# Reading a Nanobody Interface, Mutation by Mutation

A phenylalanine sits between a lysine and a glutamine on a short strand of the target, a greasy ring flanked by polar neighbors. Helices and charged loops surround it, so a binder here must satisfy both oil and charge. The target is a DUF2513 domain-containing protein from Betaproteobacteria, and the binder is a nanobody. No one has measured binding for this text: its structures and its outcomes are all computed.

Target sequence: MKRDFDLIRIILLEFESRPPSNIPLKFQHDDYDPAIINAHMTLLIEAGLLDGSTHEQINGPKFAFPIGLTWEGHDFLDSIKDPTLWEKAKKNVITPAGGVAFSVLKDWAVSEAKRHLGLP

Starting nanobody, the first parent sequence: QVQLQESGGGLEQPGGSLRLSCATSGVRFIFNTLGWYRQAPGKQRELVATFNRYGFRSYADFVEGRFTISRDNAKNTVYLQMNGLRPEDTAVYYCHARGPGGYYGVEVQYWGQGTQVTVSS

Predicted structure:
Amino acid sequence: MKRDFDLIRIILLEFESRPPSNIPLKFQHDDYDPAIINAHMTLLIEAGLLDGSTHEQINGPKFAFPIGLTWEGHDFLDSIKDPTLWEKAKKNVITPAGGVAFSVLKDWAVSEAKRHLGLP
Amino acid sequence: QVQLQESGGGLEQPGGSLRLSCATSGVRFIFNTLGWYRQAPGKQRELVATFNRYGFRSYADFVEGRFTISRDNAKNTVYLQMNGLRPEDTAVYYCHARGPGGYYGVEVQYWGQGTQVTVSS
Repeated sequence: MKRDFDLIRIILLEFESRPPSNIPLKFQHDDYDPAIINAHMTLLIEAGLLDGSTHEQINGPKFAFPIGLTWEGHDFLDSIKDPTLWEKAKKNVITPAGGVAFSVLKDWAVSEAKRHLGLP
Repeated sequence: QVQLQESGGGLEQPGGSLRLSCATSGVRFIFNTLGWYRQAPGKQRELVATFNRYGFRSYADFVEGRFTISRDNAKNTVYLQMNGLRPEDTAVYYCHARGPGGYYGVEVQYWGQGTQVTVSS
């Protein structure tokens, strides 16, 4: 499964708009298979962008219980939350490379924010 | 000004169905999340379902697949289809919205007045 950065962005946006909660929720989206949503939430927890737990399964993928954004998740989302900046990231970084490492995208977004503020 | 008005509550038997509606007014594309909460007598208000502007729906575990949240953007209306009703579903059901409400675009919450759902025991 390739990471879908549009899905990653909308997952992070969903958790930004929610109060912190350890109440279990079931998520659905008409454009995404539930297994794909779960796989992305698992990856985001493992990457430290979402807080929550994952559970091993013997004959299946890990199962995710996200509860909110981490500090790093907020920082990353703030770098790509603006739709104009997000389109730049897709056009200039993600699309030309055929995908990118998360660290490369994060470094690019930080550099872009510094340039916008006039910082070296 | 954002306004939320619920309808469709009433009395039903166990196993029955109701469809709640919430008519909304205001700039709908700025809402981040629309949803339904409920409050039974002597209990805290609790989340039932949400639907955000990016297409994510979430449901509390107690829903157990019985309820479905939906929206009709052309009618500015949010729905909660409630099937398999149980006596413990008896509560006032509130429509809820979050969105930019201020001069600075800070998210604010909006609540309807509620509609009573009663499931006979």

Numbering runs sequentially along each chain. The phenylalanine is Phe27, between Lys26 and Gln28. Most binder residues discussed lie in the loops CDR1, CDR2 and CDR3. Each mutant is compared with the parent sequence, which is replaced only when a mutant is predicted to do better.

## 1. Tyr54Val

Binder Tyr54, in CDR2, lies against the target's Ile10 and Leu13, while its backbone hydrogen-bonds to His29. Tell me plainly whether Tyr54Val helps or harms the binder's predicted binding.

Harms, and by a large margin. The model settles on no reliable pose, so there are no new contacts to read. Valine is smaller and lacks the aromatic ring, which probably leaves the helix residues poorly covered. The parent sequence stays.

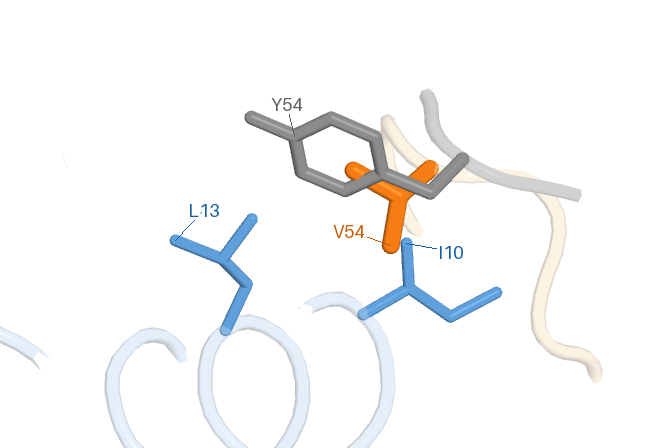
Tyr54Val beside target Ile10 and Leu13, with the old side chain gray, the new one orange and the target's residues blue. Here and below, any dashes link polar atoms that lie close in one sampled model; the text counts only contacts that most of the models share.

## 2. Gly55Glu/Ser58Asp/Arg98Glu

In the parent sequence, Gly55 makes only slight contact with Gln28, His29 and Asp30. Ser58 hydrogen-bonds to Arg18 and rests on Phe27. Arg98, in CDR3, reaches the backbone of Ser17. Gain, loss or no change in predicted binding from Gly55Glu/Ser58Asp/Arg98Glu?

Loss, a large one, again without a dependable pose. All three mutations add negative charge, and Glu55 would arrive near Asp30, a likely source of repulsion. The trial cannot say which mutation does the damage. The parent sequence is unchanged.

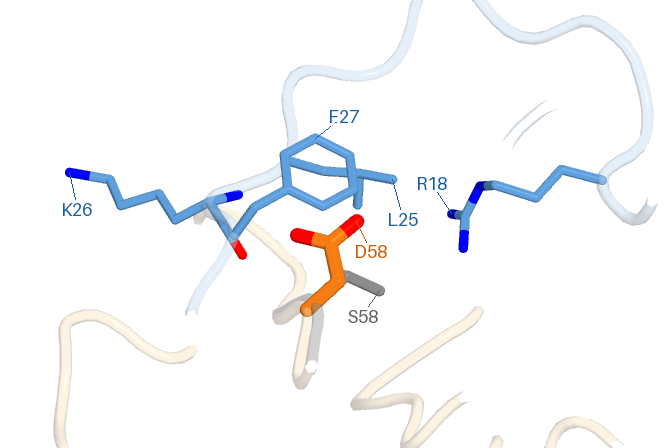
Ser58Asp, laid onto the earlier design's pose, near target Arg18, Leu25, Lys26 and Phe27.

## 3. Tyr54Leu/Arg57Tyr/Arg98Glu

Tyr54 and Arg98 have the contacts already described. Arg57 pairs with Gln28 backbone to backbone and forms a salt bridge with Asp30. Does predicted binding survive Tyr54Leu/Arg57Tyr/Arg98Glu intact?

No, it weakens greatly, and no trustworthy pose emerges. Tyrosine cannot replace arginine's positive charge opposite Asp30, a plausible part of the cost, though three mutations share the blame. The parent sequence stands.

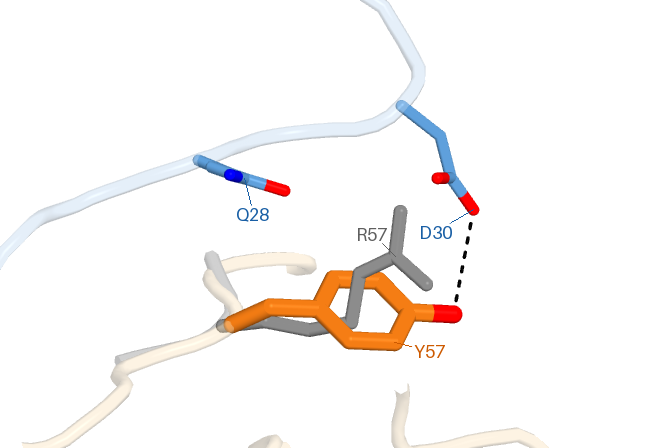
Arg57Tyr beside target Gln28 and Asp30.

## 4. Tyr54Asp/Arg57Trp/Ser58Thr

The same stretch of CDR2 changes again: Tyr54 on Ile10 and Leu13, Arg57 at Asp30, Ser58 between Arg18 and Phe27. Tell me plainly whether Tyr54Asp/Arg57Trp/Ser58Thr helps or harms predicted binding.

Harms, severely, and the pose is not resolved. Aspartate puts a charge where an aromatic ring met greasy side chains, which probably suits them badly. The separate effects of Trp57 and Thr58 stay hidden. The parent sequence is kept.

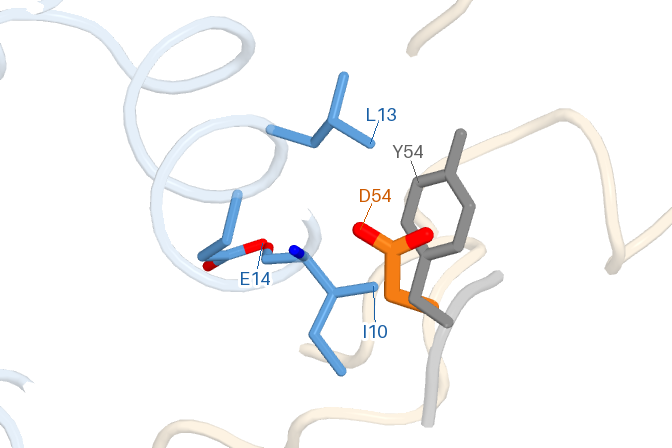
Tyr54Asp, laid onto the earlier design's pose, near target Ile10, Leu13 and Glu14.

## 5. Tyr54Val/Arg57Tyr/Tyr59Phe

Tyr59 pairs with Lys26 backbone to backbone and lies along Gln28. Here it changes together with Tyr54 and Arg57. Gain, loss or no change in predicted binding from Tyr54Val/Arg57Tyr/Tyr59Phe?

Loss, plain rather than large, with no pose to rely on. Tyr54Val is already costly alone, so it probably contributes. Phe59 keeps the ring and drops only a hydroxyl, but its own effect cannot be separated out. The parent sequence remains.

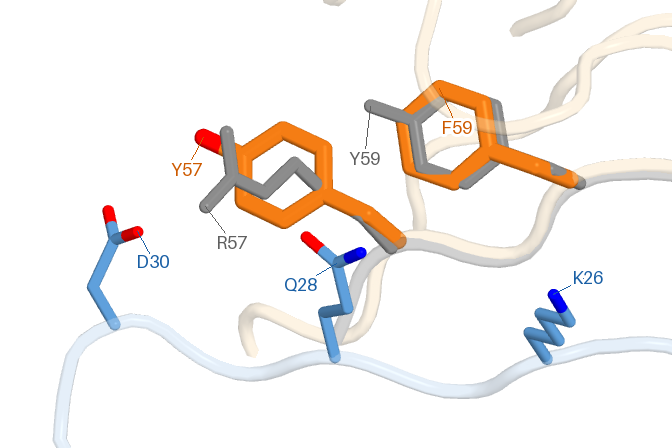
Arg57Tyr and Tyr59Phe near target Lys26, Gln28 and Asp30.

## 6. Tyr54Asn/Phe56Arg/Arg98Tyr

Phe56 is deeply engaged, touching Leu7, Ile10, Ile11, His29 and Ile37 of the target. Tyr54 and Arg98 keep their earlier roles. Does predicted binding survive Tyr54Asn/Phe56Arg/Arg98Tyr intact?

No, it weakens by a large margin, and the pose is lost to the model. Arg56 would bring a charge into a largely greasy pocket, a likely problem, although the trial does not isolate it. The parent sequence holds.

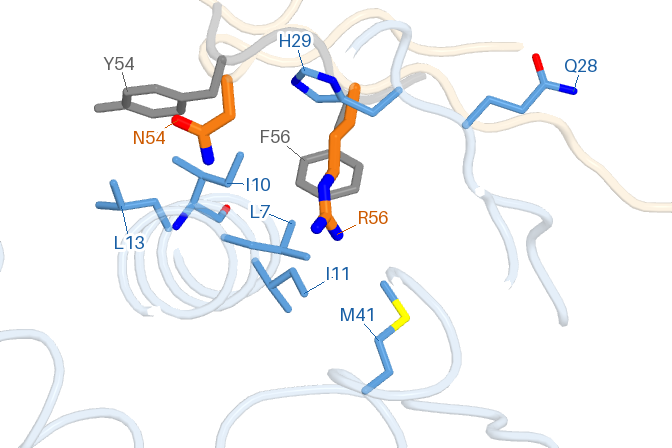
Phe56Arg and Tyr54Asn, laid onto the earlier design's pose, near target Leu7, Ile10, Ile11, Leu13, Gln28, His29 and Met41.

## 7. Ser58Ala

Ser58 hydrogen-bonds to Arg18 and rests on Phe27. Alanine cannot make that side-chain hydrogen bond. Tell me plainly whether Ser58Ala helps or harms predicted binding.

Helps, clearly. Ala58 now touches both Leu25 and Phe27, and neighboring Phe56 also reaches Phe27. A small, nonpolar side chain probably suits this greasy patch better than a hydroxyl. This mutant becomes the parent sequence.

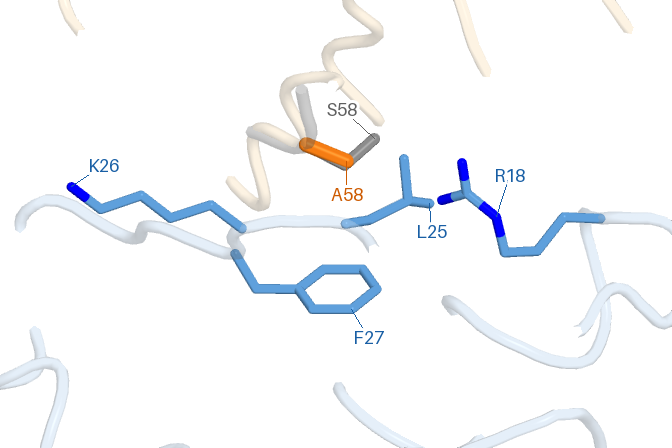
Ser58Ala near target Arg18, Leu25, Lys26 and Phe27.

## 8. Asn32Lys

Asn32, in CDR1, has no steady contact with the target. Gain, loss or no change in predicted binding from Asn32Lys?

Loss, a plain one. Lys32 only grazes Ser17. Elsewhere, binder Asp61 gains a salt bridge with Lys26 and a backbone pairing with Pro24, but Leu47 leaves Leu25 and Arg98 loses its bond to Ser17. Those losses may outweigh the gains, though the contacts do not settle it. The parent sequence, with Ala58, stays.

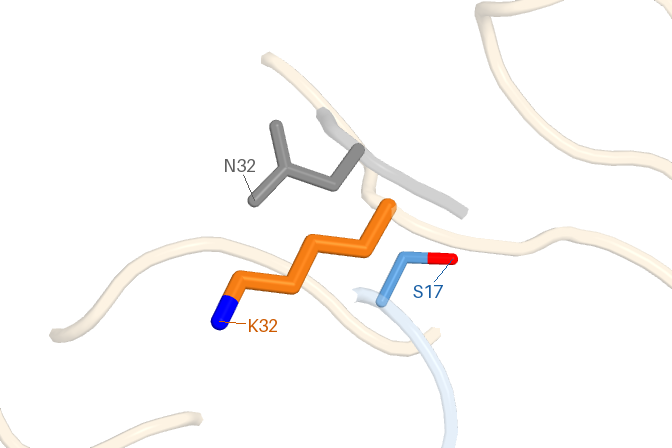
Asn32Lys beside target Ser17.

## 9. Thr50Tyr/Arg57Val/Tyr59Gln

Thr50, at the start of CDR2, now just brushes Arg18. Arg57 still bridges to Asp30, and Tyr59 still pairs with Lys26. Does predicted binding survive Thr50Tyr/Arg57Val/Tyr59Gln intact?

No, it weakens greatly, with no usable pose. Val57 lacks the positive charge that faces Asp30, as Tyr57 and Trp57 did, which may be part of the reason. The mutations cannot be judged singly. The parent sequence carries on.

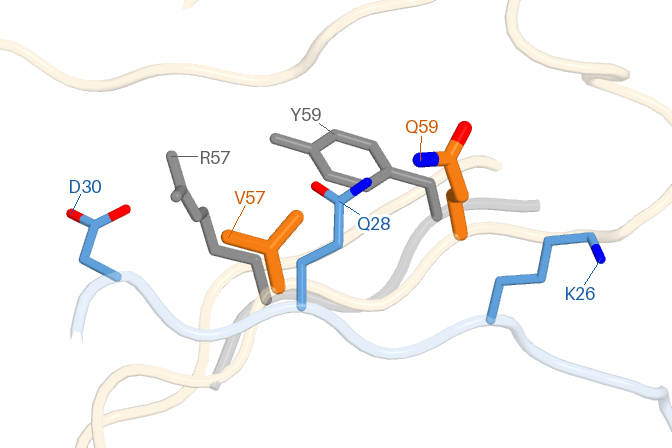
Tyr59Gln and Arg57Val near target Lys26, Gln28 and Asp30.

## 10. Thr50Ile

Thr50 changes alone this time, from the same light touch on Arg18. Tell me plainly whether Thr50Ile helps or harms predicted binding.

Harms, by a large margin, and the pose dissolves. So faint a contact does not explain so big a drop. Isoleucine is somewhat larger than threonine, so limited room is one possible reason. The parent sequence is untouched.

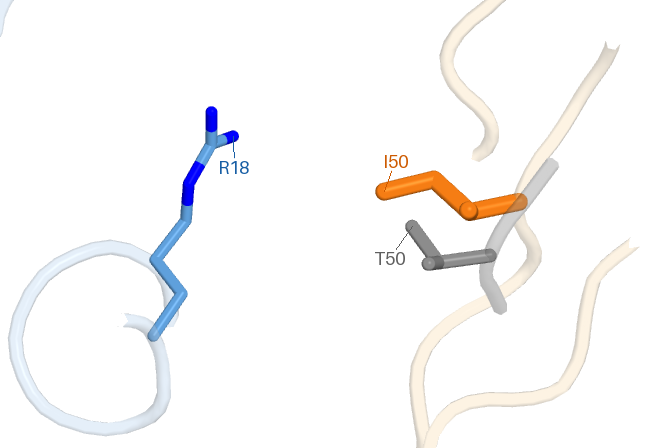
Thr50Ile beside target Arg18.

## 11. Thr33Leu/Arg57Lys/Tyr59Leu

Thr33, in CDR1, hydrogen-bonds to Ser17. Arg57 and Tyr59 both pair with the target strand through their backbones. Gain, loss or no change in predicted binding from Thr33Leu/Arg57Lys/Tyr59Leu?

Gain, a clear one. Leu33 rests on Arg18, Lys57 keeps the salt bridge to Asp30, and Leu59 keeps its pairing with Lys26. Arg98 loses its bond to Ser17, yet the prediction still improves. Keeping the positive charge at 57 probably matters, but credit belongs to the set. This mutant is the new parent sequence.

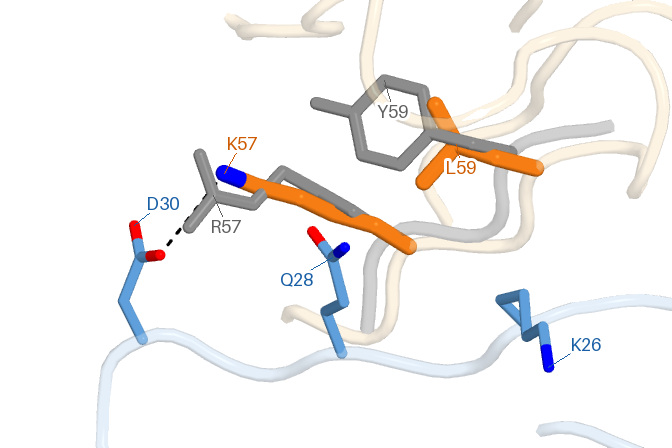
Arg57Lys and Tyr59Leu near target Lys26, Gln28 and Asp30.

## 12. Gly55Ala

Gly55 skims Gln28 and His29. Does predicted binding survive Gly55Ala intact?

No, it weakens plainly. Ala55 does rest on His29, and Asp61 gains a salt bridge with Lys26, so the contact list alone does not explain the loss. Perhaps this turn of the loop tolerates a side chain poorly. The parent sequence stays.

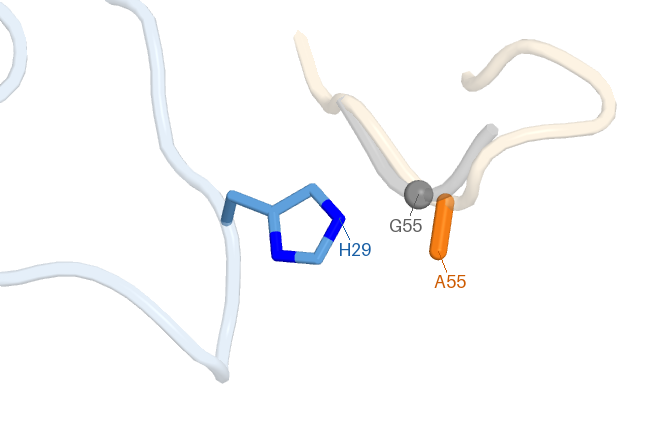
Gly55Ala beside target His29.

## 13. Asn52His/Phe56Leu/Leu59Tyr

Asn52, in CDR2, hydrogen-bonds to Glu14. Phe56 now spans a broad patch from Leu7 to Ile37, including Phe27. Leu59 lies along Gln28, and its mutation restores the original tyrosine. Tell me plainly whether Asn52His/Phe56Leu/Leu59Tyr helps or harms predicted binding.

Helps, clearly. His52 bonds to the backbone of Leu13 and to Ser17, and lies against Leu13 and Glu14. Leu56 touches fewer residues but keeps Ile11, Phe27 and Ile37, while Tyr59 keeps the strand pairing. The richer contacts of His52 are a likely contributor, not a proven one. This mutant becomes the parent sequence.

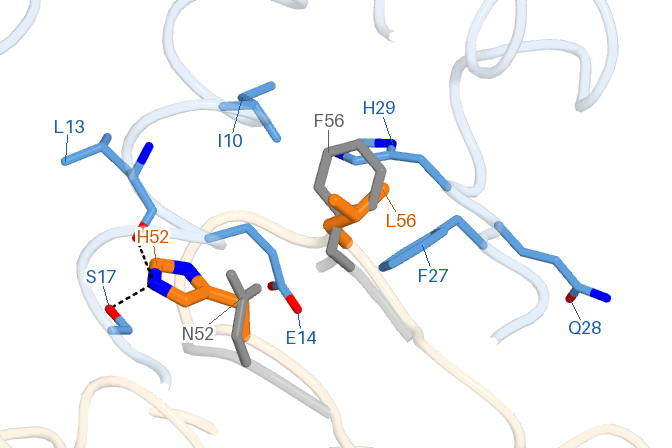
Phe56Leu and Asn52His near target Ile10, Leu13, Glu14, Ser17, Phe27, Gln28 and His29.

## 14. Asn32Glu/Gly55Leu/Tyr59His

Asn32 grazes Ser17, Gly55 skims Gln28 and His29, and Tyr59 pairs with Lys26. Gain, loss or no change in predicted binding from Asn32Glu/Gly55Leu/Tyr59His?

Loss, a large one, with no reliable pose. Leu55 is bulkier than the alanine that already costs binding at this position, so it is a reasonable suspect among three. The parent sequence remains.

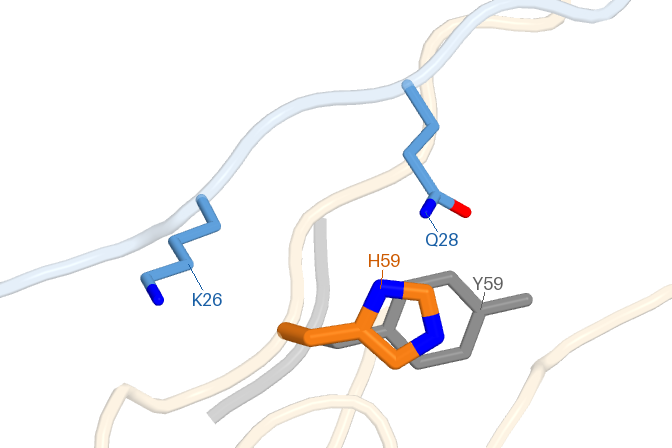
Tyr59His near target Lys26 and Gln28.

## 15. His52Arg

His52 bonds to Ser17 and to the backbone of Leu13, and rests on Leu13 and Glu14. Does predicted binding survive His52Arg intact?

No, it weakens greatly. Arg52 gains a salt bridge with Glu14 and still bonds to Ser17, but it sits close to Arg18, and like charges repel. Leu33 and Thr50 both lose their contacts with Arg18, and Leu47 leaves Leu25. The parent sequence stands.

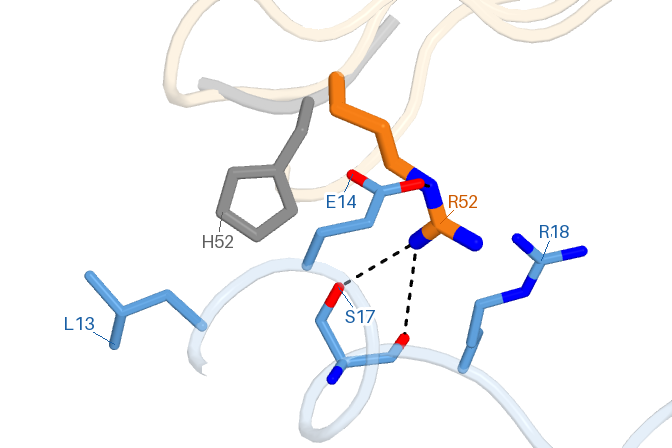
His52Arg near target Leu13, Glu14, Ser17 and Arg18.

## The resulting design

The best design is the mutant from trial 13, predicted to bind far better than the starting nanobody. It carries Thr33Leu, Asn52His, Phe56Leu, Arg57Lys and Ser58Ala.

Final sequence: QVQLQESGGGLEQPGGSLRLSCATSGVRFIFNLLGWYRQAPGKQRELVATFHRYGLKAYADFVEGRFTISRDNAKNTVYLQMNGLRPEDTAVYYCHARGPGGYYGVEVQYWGQGTQVTVSS

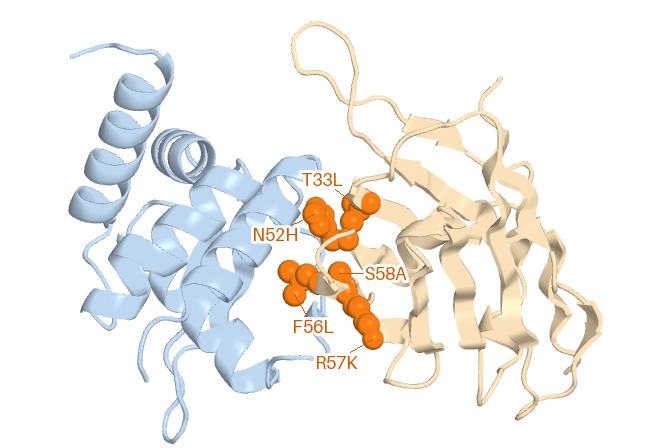
The whole final complex, target pale blue and binder pale orange, with side chains that differ from the start shown as orange spheres.

## What this target wants from a binder

CDR2 carries most of the interface. At 54, the predictions favor keeping tyrosine against Leu13: valine fails alone, and leucine, aspartate and asparagine appear only in losing sets. At 56, they favor a greasy side chain, phenylalanine or leucine, among Ile11, Phe27 and Ile37. At 58, small and nonpolar alanine is the best supported choice, since it wins alone.

At 57, a positive charge facing Asp30 appears in every improved design, while uncharged replacements appear only in losing sets. At 52, histidine looks well placed, and arginine, so near Arg18, is best avoided. Position 59 is less settled: tyrosine and leucine both occur in improved designs.

Small residues matter too. The predictions favor glycine at 55 and threonine at 50, even though their direct contacts are slight. In CDR1, leucine at 33 belongs to a winning set, and lysine at 32 is disfavored. Arg98's bond to Ser17 seems dispensable, since it disappears in an improved mutant. Nor does an added salt bridge guarantee a gain: three losing mutants acquire one.